Designing a nanobody against L-2-amino-thiazoline-4-carboxylic acid hydrolase

The target is L-2-amino-thiazoline-4-carboxylic acid hydrolase from a Gammaproteobacteria bacterium.

Target sequence: MKDDALRTELEGANANRAVLYYLIFVEVRNALGEDRAIEIMKRAIYQRGSETSLPIKQFSPNRIRELGEYHVKHSAGGGKLFNPEIQRLDDSAFEVLNTTCPLKQAWIDYGLTDAEVALMCDIGSAIDYGKFEGAGFTFEVDTWKPGKRGCCTLKAYAATRSEDAH

Starting nanobody, numbered sequentially along the chain: QVQLQESGGGLVQPGGSLRLSCIASGRTDSIVIMGWFRQVPGKERTFVSGIGMLSGETYYVNSVKGRFTISRDRAKNTVYLQMNSLKPEDTAVYYCAAILPFSRLTYWGQGTQVTVSS

The two are predicted to dock like this:
């Protein structure tokens, strides 16, 4: 009962954040155009992600298996908000599918089109770039698009090829 | 672009307290999070605590929760780690760390020794 109420509050907080992201994006887009609005939103969201990077820095640049185990263990709401599903976890790569996403669901519930939801997922993914790149990892995301199962797939790798692999 | 200077380490008996300080200089207005790592010789550096410089959100490894408190003074570009109820297993070199946005670089201090021994 206490855990259910807390999870409901966490879902509500994430939904509110998602709707505010969209409404702010729309106002910036109306004032400055879409490309500029995307840039502004991504920079702000990236900076927020960077504020969460320090705990995972301990695994940088190549302790990828430990990074992935840590990430899944610390997934929001005891893993119930994003329900992460590991796609790959080895010494070189960590790939995880968020099978649910409270932000995506909030945008859908707010009435956004598939194209708008996909755009908002792309913008929102900047938070993960900030987190993982801030900690020194190579990172990419396969964001949600119509037809994709679940939501975004996060992909983290050891730091890139400025050095020979030995 | 950022320099970090730790202070406050020393020798203390089990159950004692120490307060570490880390002063940042340089491009300090860009720092998004600061915190503390510790390292025992022959082992990997491990996360202890962190604090968001804008948000004030705090992060702790489980082994120090309830015993250590991180805080910040944004005006002085300083973070503090109050370490209470110290145990022999807290013995390590403590490093200050800082993260700037849009960078893979972590900035580190030179470290300060904390020794908990009877």
């Amino acid at each position: 009962m206490k855990d259910d109420a807390l999870r409901t509050e966490l879902e509500g907080a994430n939904a509110n954040r998602a709707v505010l992201y969209y409404l702010i994006f729309v106002e910036v887009r109306n004032a400055l155009g879409e490309d500029r609005a995307i840039e502004i939103m991504k920079r702000a969201i990236y900076q927020r992600g960077s504020e969460t990077s320090l705990p995972i820095k301990q695994f940088s640049p190549n302790r990828i298996r430990e990074l992935g185990e840590y990430h899944v263990k610390h997934s929001a709401g005891g893993g119930k908000l994003f329900n992460p599903e590991i796609q790959r976890l080895d010494d070189s790569a960590f790939e995880v599918l968020n099978t649910t996403c409270p932000l995506k669901q909030a945008w859908i519930d707010y009435g956004l089109t598939d194209a708008e939801v996909a755009l908002m997922c792309d913008i929102g993914s900047a938070i993960d770039y900030g987190k993982f790149e801030g900690a020194g990892f190579t990172f990419e995301v396969d964001t949600w698009k119509p037809g994709k199962r679940g939501c975004c797939t996060l992909k983290a790798y050891a730091a890139t090829r400025s050095e020979d692999a030995h | 672009q950022v320099q970090l200077q730790e202070s406050g380490g020393g020798l203390v008996q089990p159950g004692g307290s120490l307060r570490l300080s880390c002063i940042a200089s340089g491009r300090t207005d860009s720092i998004v999070i600061m915190g503390w790592f510790r390292q025992v010789p022959g082992k990997e550096r491990t996360f202890v605590s962190g604090i968001g410089m804008l948000s004030g959100e705090t992060y702790y490894v489980n082994s120090v929760k309830g015993r250590f408190t991180i805080s910040r003074d944004r005006a002085k570009n300083t973070v503090y780690l109050q370490m209470n109820s110290l145990k022999p297993e807290d013995t390590a070199v403590y490093y200050c760390a800082a993260i700037l946005p849009f960078s893979r670089l972590t900035y580190w201090g030179q470290g300060t020794q904390v020794t908990v021994s009877s």

All structures and binding effects described here are computed predictions, and none has been measured.

What happens with A97G, at a CDR3 alanine that just brushes target L54? It is predicted to be very harmful, leaving no reliable binding pose. Glycine may loosen the base of the loop. The starting design remains the template, the best design so far, on which each mutant is built.

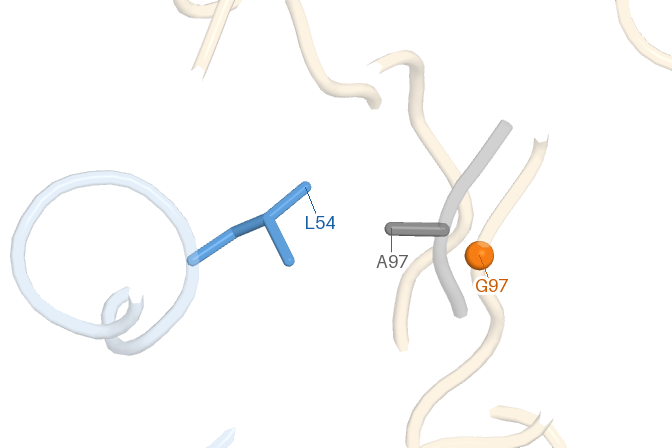
A97G near target L54, with the old side chain gray, the new one orange and target residues blue. Only one of the repeated predictions is pictured each time, with dashes for its possible hydrogen bonds; the text goes by what most predictions agree on, which may be fewer bonds.

How does L54P fare with F102L? The binder's L54, in CDR2, grazes target Q47 and E51, while F102 in CDR3 rests against target R43 and Y46. The pair is predicted to weaken binding greatly, and placement becomes uncertain. Proline may distort CDR2, or leucine may poorly replace a flat ring.

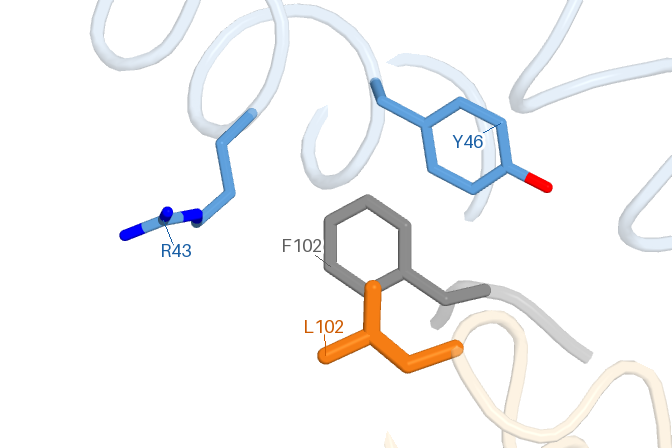
F102L beside target R43 and Y46.

What about M34W with E57W? M34 in CDR1 scarcely reaches target L54, and E57 in CDR2 forms a salt bridge with target R48. This mutant is inferior by the score and has no dependable pose. Either the lost charge pair or the added bulk could be responsible.

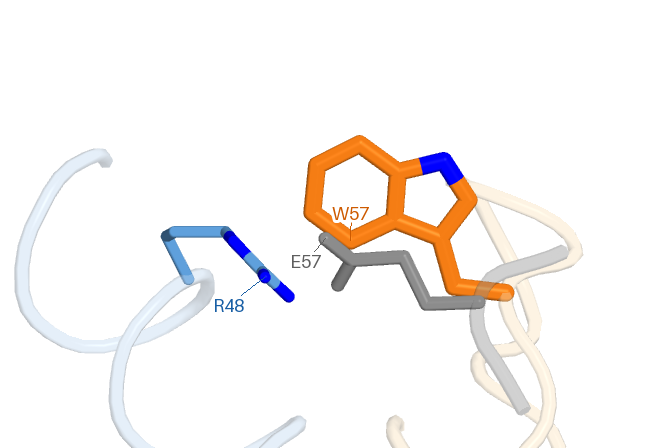
E57W beside target R48.

What does T106L do, at a CDR3 threonine that lies against target K57 and hydrogen-bonds to it? The change is predicted to be very harmful, with no clear docking position. Leucine lacks a hydroxyl, which suggests that a small polar partner matters beside this lysine.

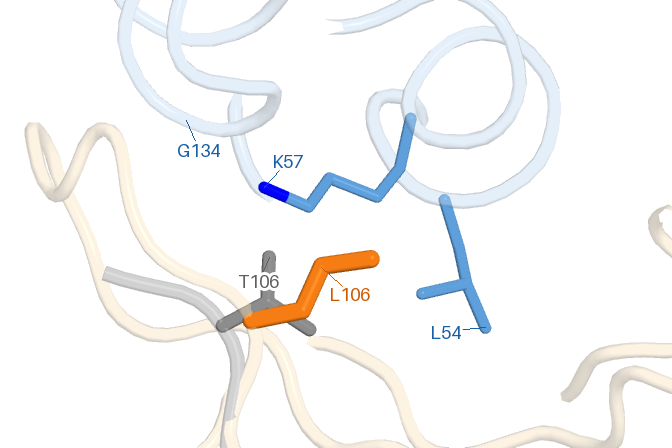
T106L on the template's pose, near target L54, K57 and G134.

How do G50W, S55D and F102V act together? In CDR2, G50 skims target L54 and S55 skims target R48 and E51, while the binder's F102 meets target R43 and Y46. Binding is predicted to weaken sharply, and no trustworthy complex emerges. Crowding by tryptophan, repulsion between aspartate and target E51, and the missing ring are all plausible causes.

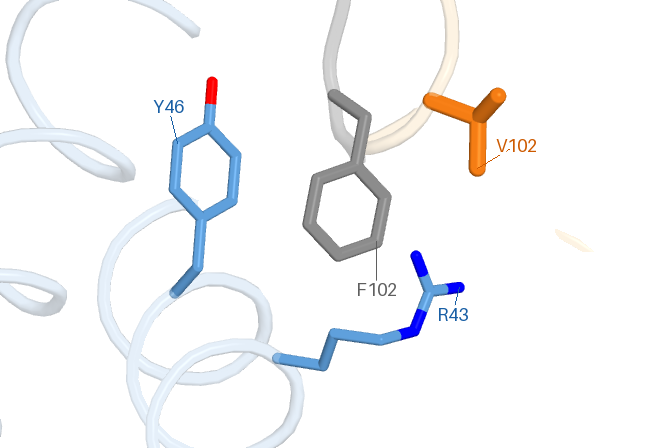
F102V on the template's pose, near target R43 and Y46.

And I33K with F102Y and T106Q? I33 in CDR1 contacts target E51 and L54, F102 contacts target R43 and Y46, and T106 hydrogen-bonds to target K57. The mutant is far inferior by the score and cannot be placed reliably. All three side chains grow longer and more polar, perhaps beyond what these sites can accommodate.

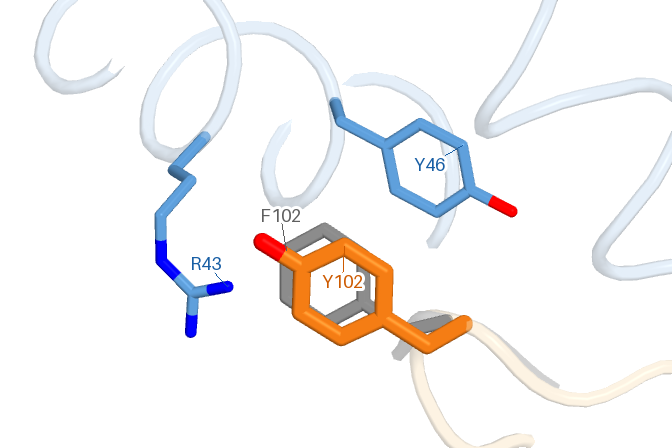
F102Y on the template's pose, beside target R43 and Y46.

What follows from Y59L, where the CDR2 tyrosine leans on target P55? It is predicted to be harmful. Leucine still reaches the proline, and the binder's E57 no longer sits close to the like charge of target E51. The likely cost is the aromatic face, which generally stacks well against proline.

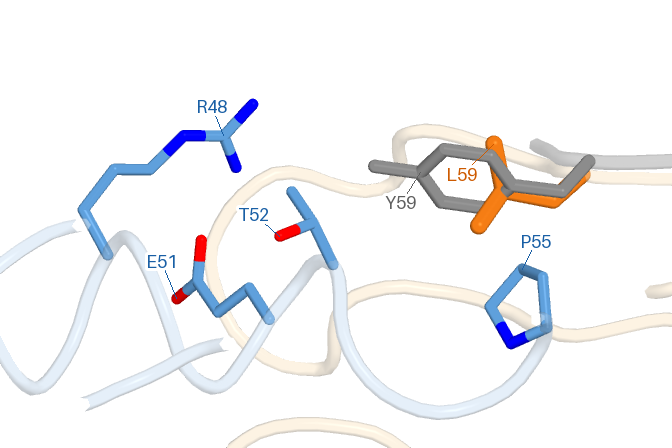
Y59L among target R48, E51, T52 and P55.

How do G35M, S55K and P101Q fare? Each old residue makes only glancing contact: G35 in CDR1 with target L54, S55 with target R48 and E51, and P101 in CDR3 with target Y46, Q47 and S50. The set is predicted to weaken binding greatly, leaving the pose unresolved. Light contact need not mean spare room, and methionine may crowd the glycine's site.

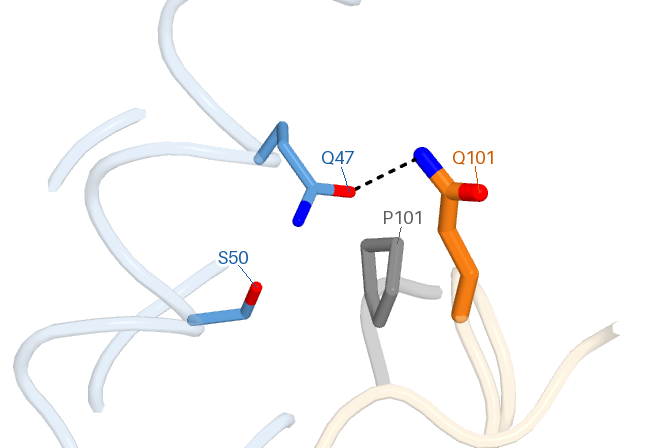
P101Q near target Q47 and S50.

What of S55Y, E57W and R104S? S55 brushes target R48 and E51, E57 pairs with target R48, and R104 in CDR3 lightly touches target K57, E133, G134 and G136 through T138. This combination is predicted to be very harmful and yields no convincing pose. The salt bridge is again removed, though its share of the damage is unknown.

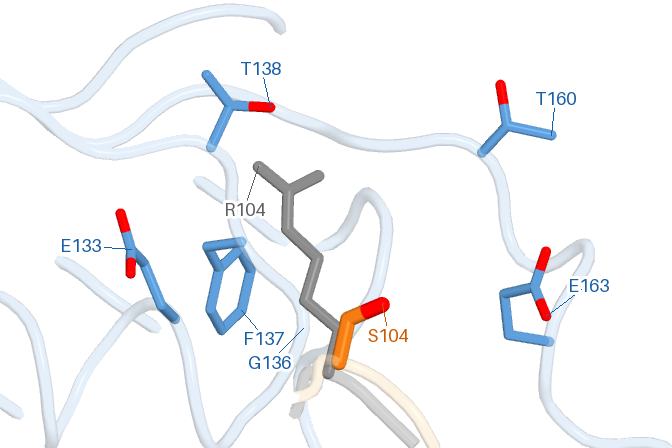
R104S near target E133, G136, F137 and T138.

What if I33K and F102Y accompany I99Y? I33 sits against target E51 and L54, F102 against target R43 and Y46, and I99 in CDR3 against target L54 and G134. By the score the mutant is far inferior, and its placement is doubtful. Replacing both isoleucines may spoil the nonpolar fit around the target's leucine.

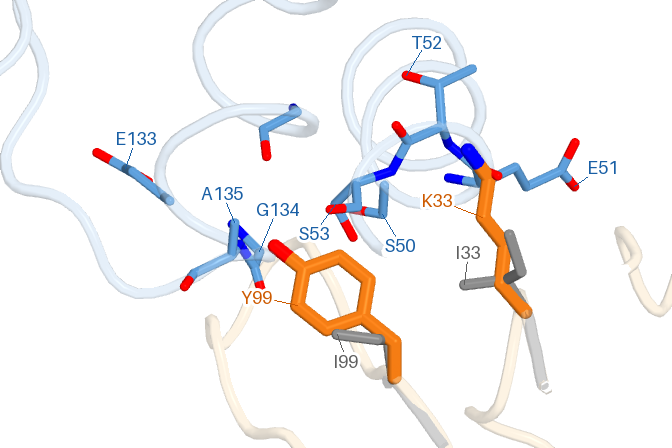
I33K and I99Y on the template's pose, near target S50, E51, E133 and G134.

What does P101K do, at the proline that grazes target Y46, Q47 and S50? It is predicted to strengthen binding, and this mutant becomes the template. K101 lies against target Q47. Elsewhere, the binder's S55 gains backbone and side-chain hydrogen bonds to target E51, and its E57 is no longer close to that like charge. Lysine's reach and freer backbone may let the loops settle more closely onto the helix.

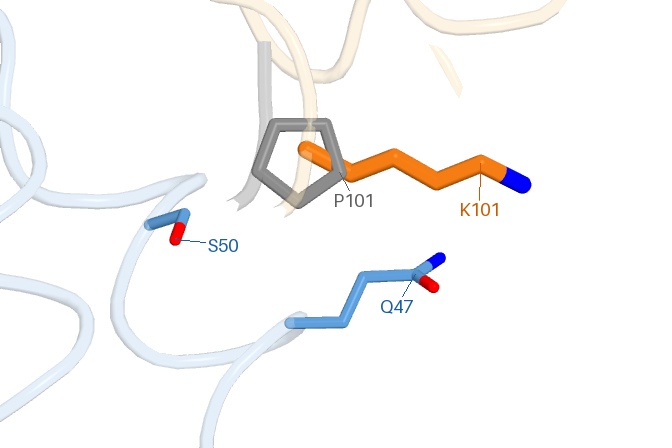
P101K near target Q47 and S50.

How does G52K fare, at a CDR2 glycine just touching target E51? Binding is predicted to weaken greatly, with no reliable pose. Although lysine could attract the glutamate, the position probably lacks room or needs glycine's backbone freedom.

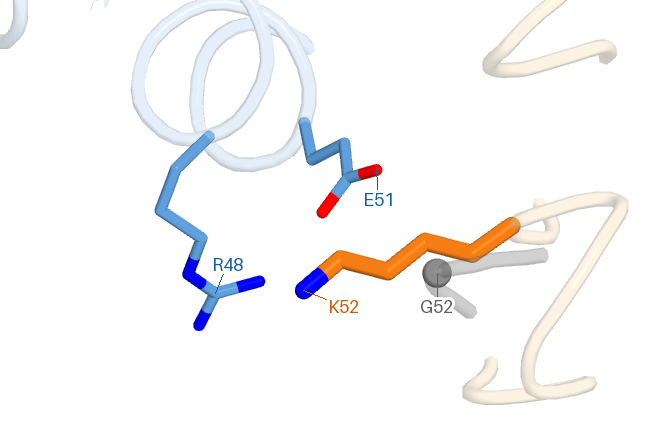
G52K near target R48 and E51.

What comes of V32T, E57S and F102L? V32 in CDR1 contacts target Q47, S50 and E51, E57 bridges to target R48, and F102 rests on target R43 and Y46. Together the changes are predicted to be very harmful, and docking is uncertain. The mutant gives up a nonpolar surface, a charge and a ring, any of which may matter.

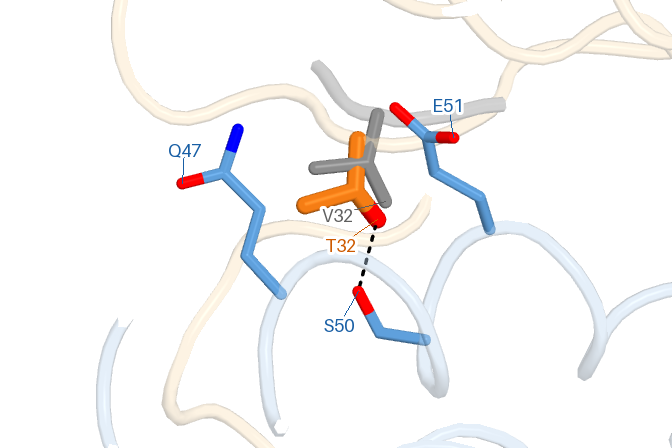
V32T beside target Q47, S50 and E51.

What about I33A, L54G and S103E? I33 presses on target E51 and L54, the binder's L54 skims target Q47 and E51, and S103 in CDR3 skims target E133 and G134. This mutant is far superior by the score and is carried forward as the template. A33 keeps both partners, while G54 and E103 only brush target E51 and G134, respectively. The binder's L105 gains contact with target A165, and S55 loses its backbone bond to target E51. Alanine may allow a closer approach to the helix, but no single change can be credited.

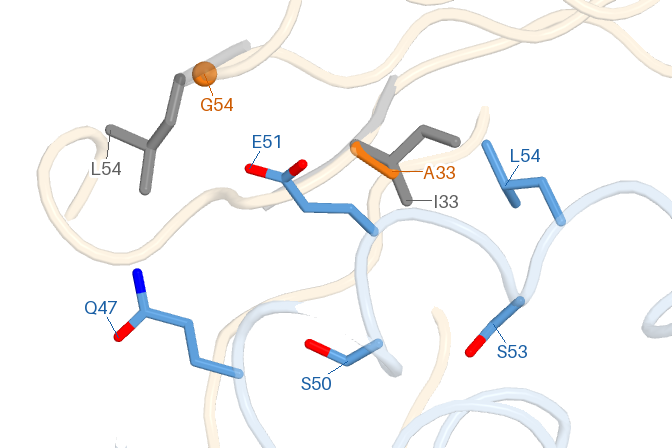
I33A and L54G near target Q47, S50, E51, S53 and L54.

What happens with G54L and K101L, where the glycine grazes target E51 and the lysine meets target Q47? The pair is predicted to be harmless but no real gain, so the template stays. The restored leucine contacts target Q47, and both it and S55 form backbone hydrogen bonds to target E51. L101 rests on target Y46 and Q47. These added contacts do not explain the level result.

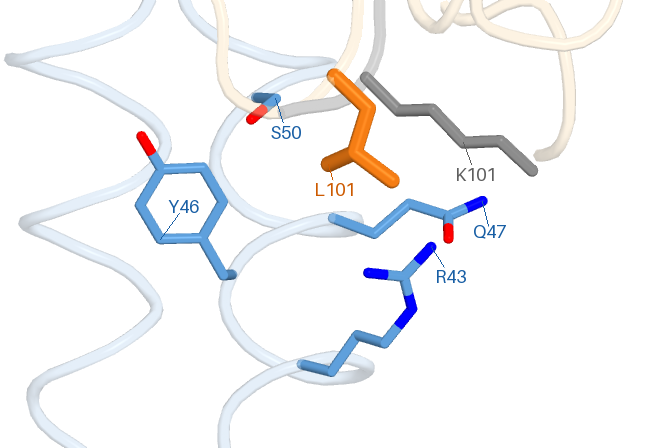
K101L among target R43, Y46, Q47 and S50.

And G54L with L105E? G54 lightly touches target E51, while L105 in CDR3 lies against target E163, D164 and A165. This pair is predicted to be helpful, and both changes enter the template. The binder's L54 now rests on target E51, and M53, L54 and S55 all make backbone hydrogen bonds to that glutamate. E105 has no lasting target contact, the binder's T106 and Y107 let go of target A165, and V32 loses target Q47. A better hold on E51 may outweigh these losses, though neither change is tested alone.

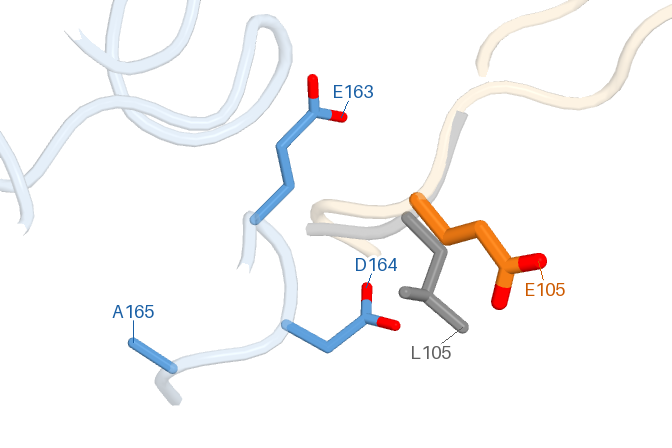
L105E near target E163, D164 and A165.

How do V32K, G35M and E57A fare? V32 sits against target S50, G35 brushes target L54, and E57 pairs with target R48. The set is predicted to weaken binding severely, with no dependable pose. Larger CDR1 residues may collide with the helix, and alanine cannot keep the salt bridge.

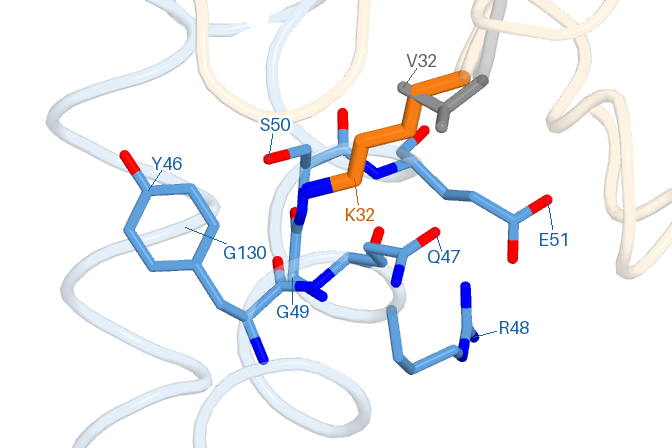
V32K on the template's pose, near target Y46, Q47, S50 and E51.

The best design overall carries I33A, P101K, S103E and L105E. It is far superior to the start by the score, and its interface is predicted with confidence.

Final sequence: QVQLQESGGGLVQPGGSLRLSCIASGRTDSIVAMGWFRQVPGKERTFVSGIGMLSGETYYVNSVKGRFTISRDRAKNTVYLQMNSLKPEDTAVYYCAAILKFERETYWGQGTQVTVSS

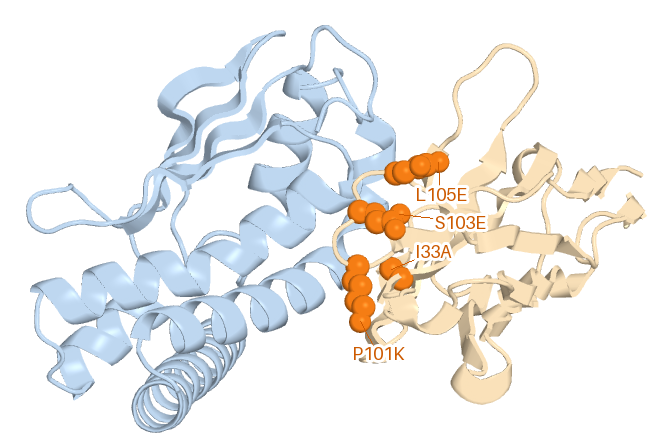
The final complex, with the target pale blue, the binder pale orange and side chains that differ from the start as orange spheres.

What does this target want from a binder? The predictions favor a close fit along the target's helical stretch from R43 to Q58. Target L54 and P55 take nonpolar partners: the binder's small A33, aliphatic I99 and aromatic F37, F47 and Y59. Target R43, Y46 and Q47 meet the ring of F102, with K101, preferred over proline, alongside.

The favored polar contacts are hydrogen bonds to target E51 from the backbone of binder residues 53 to 55 and from the S55 hydroxyl. The binder's acidic E57 and E44 pair with target R48 and R63, its T106 hydrogen-bonds to target K57, and its R104 bonds to the backbone of target G136 and F137. Contact with the target's tail around A165 appears dispensable.

In the binder, the predictions disfavor lysine at 52, glycine at 97 and leucine at 59 or 106. Mutants that replace E57 or F102, enlarge G35 or G50, or put lysine at 32 or 33 are also inferior by the score, although those changes are seen only in combination with others.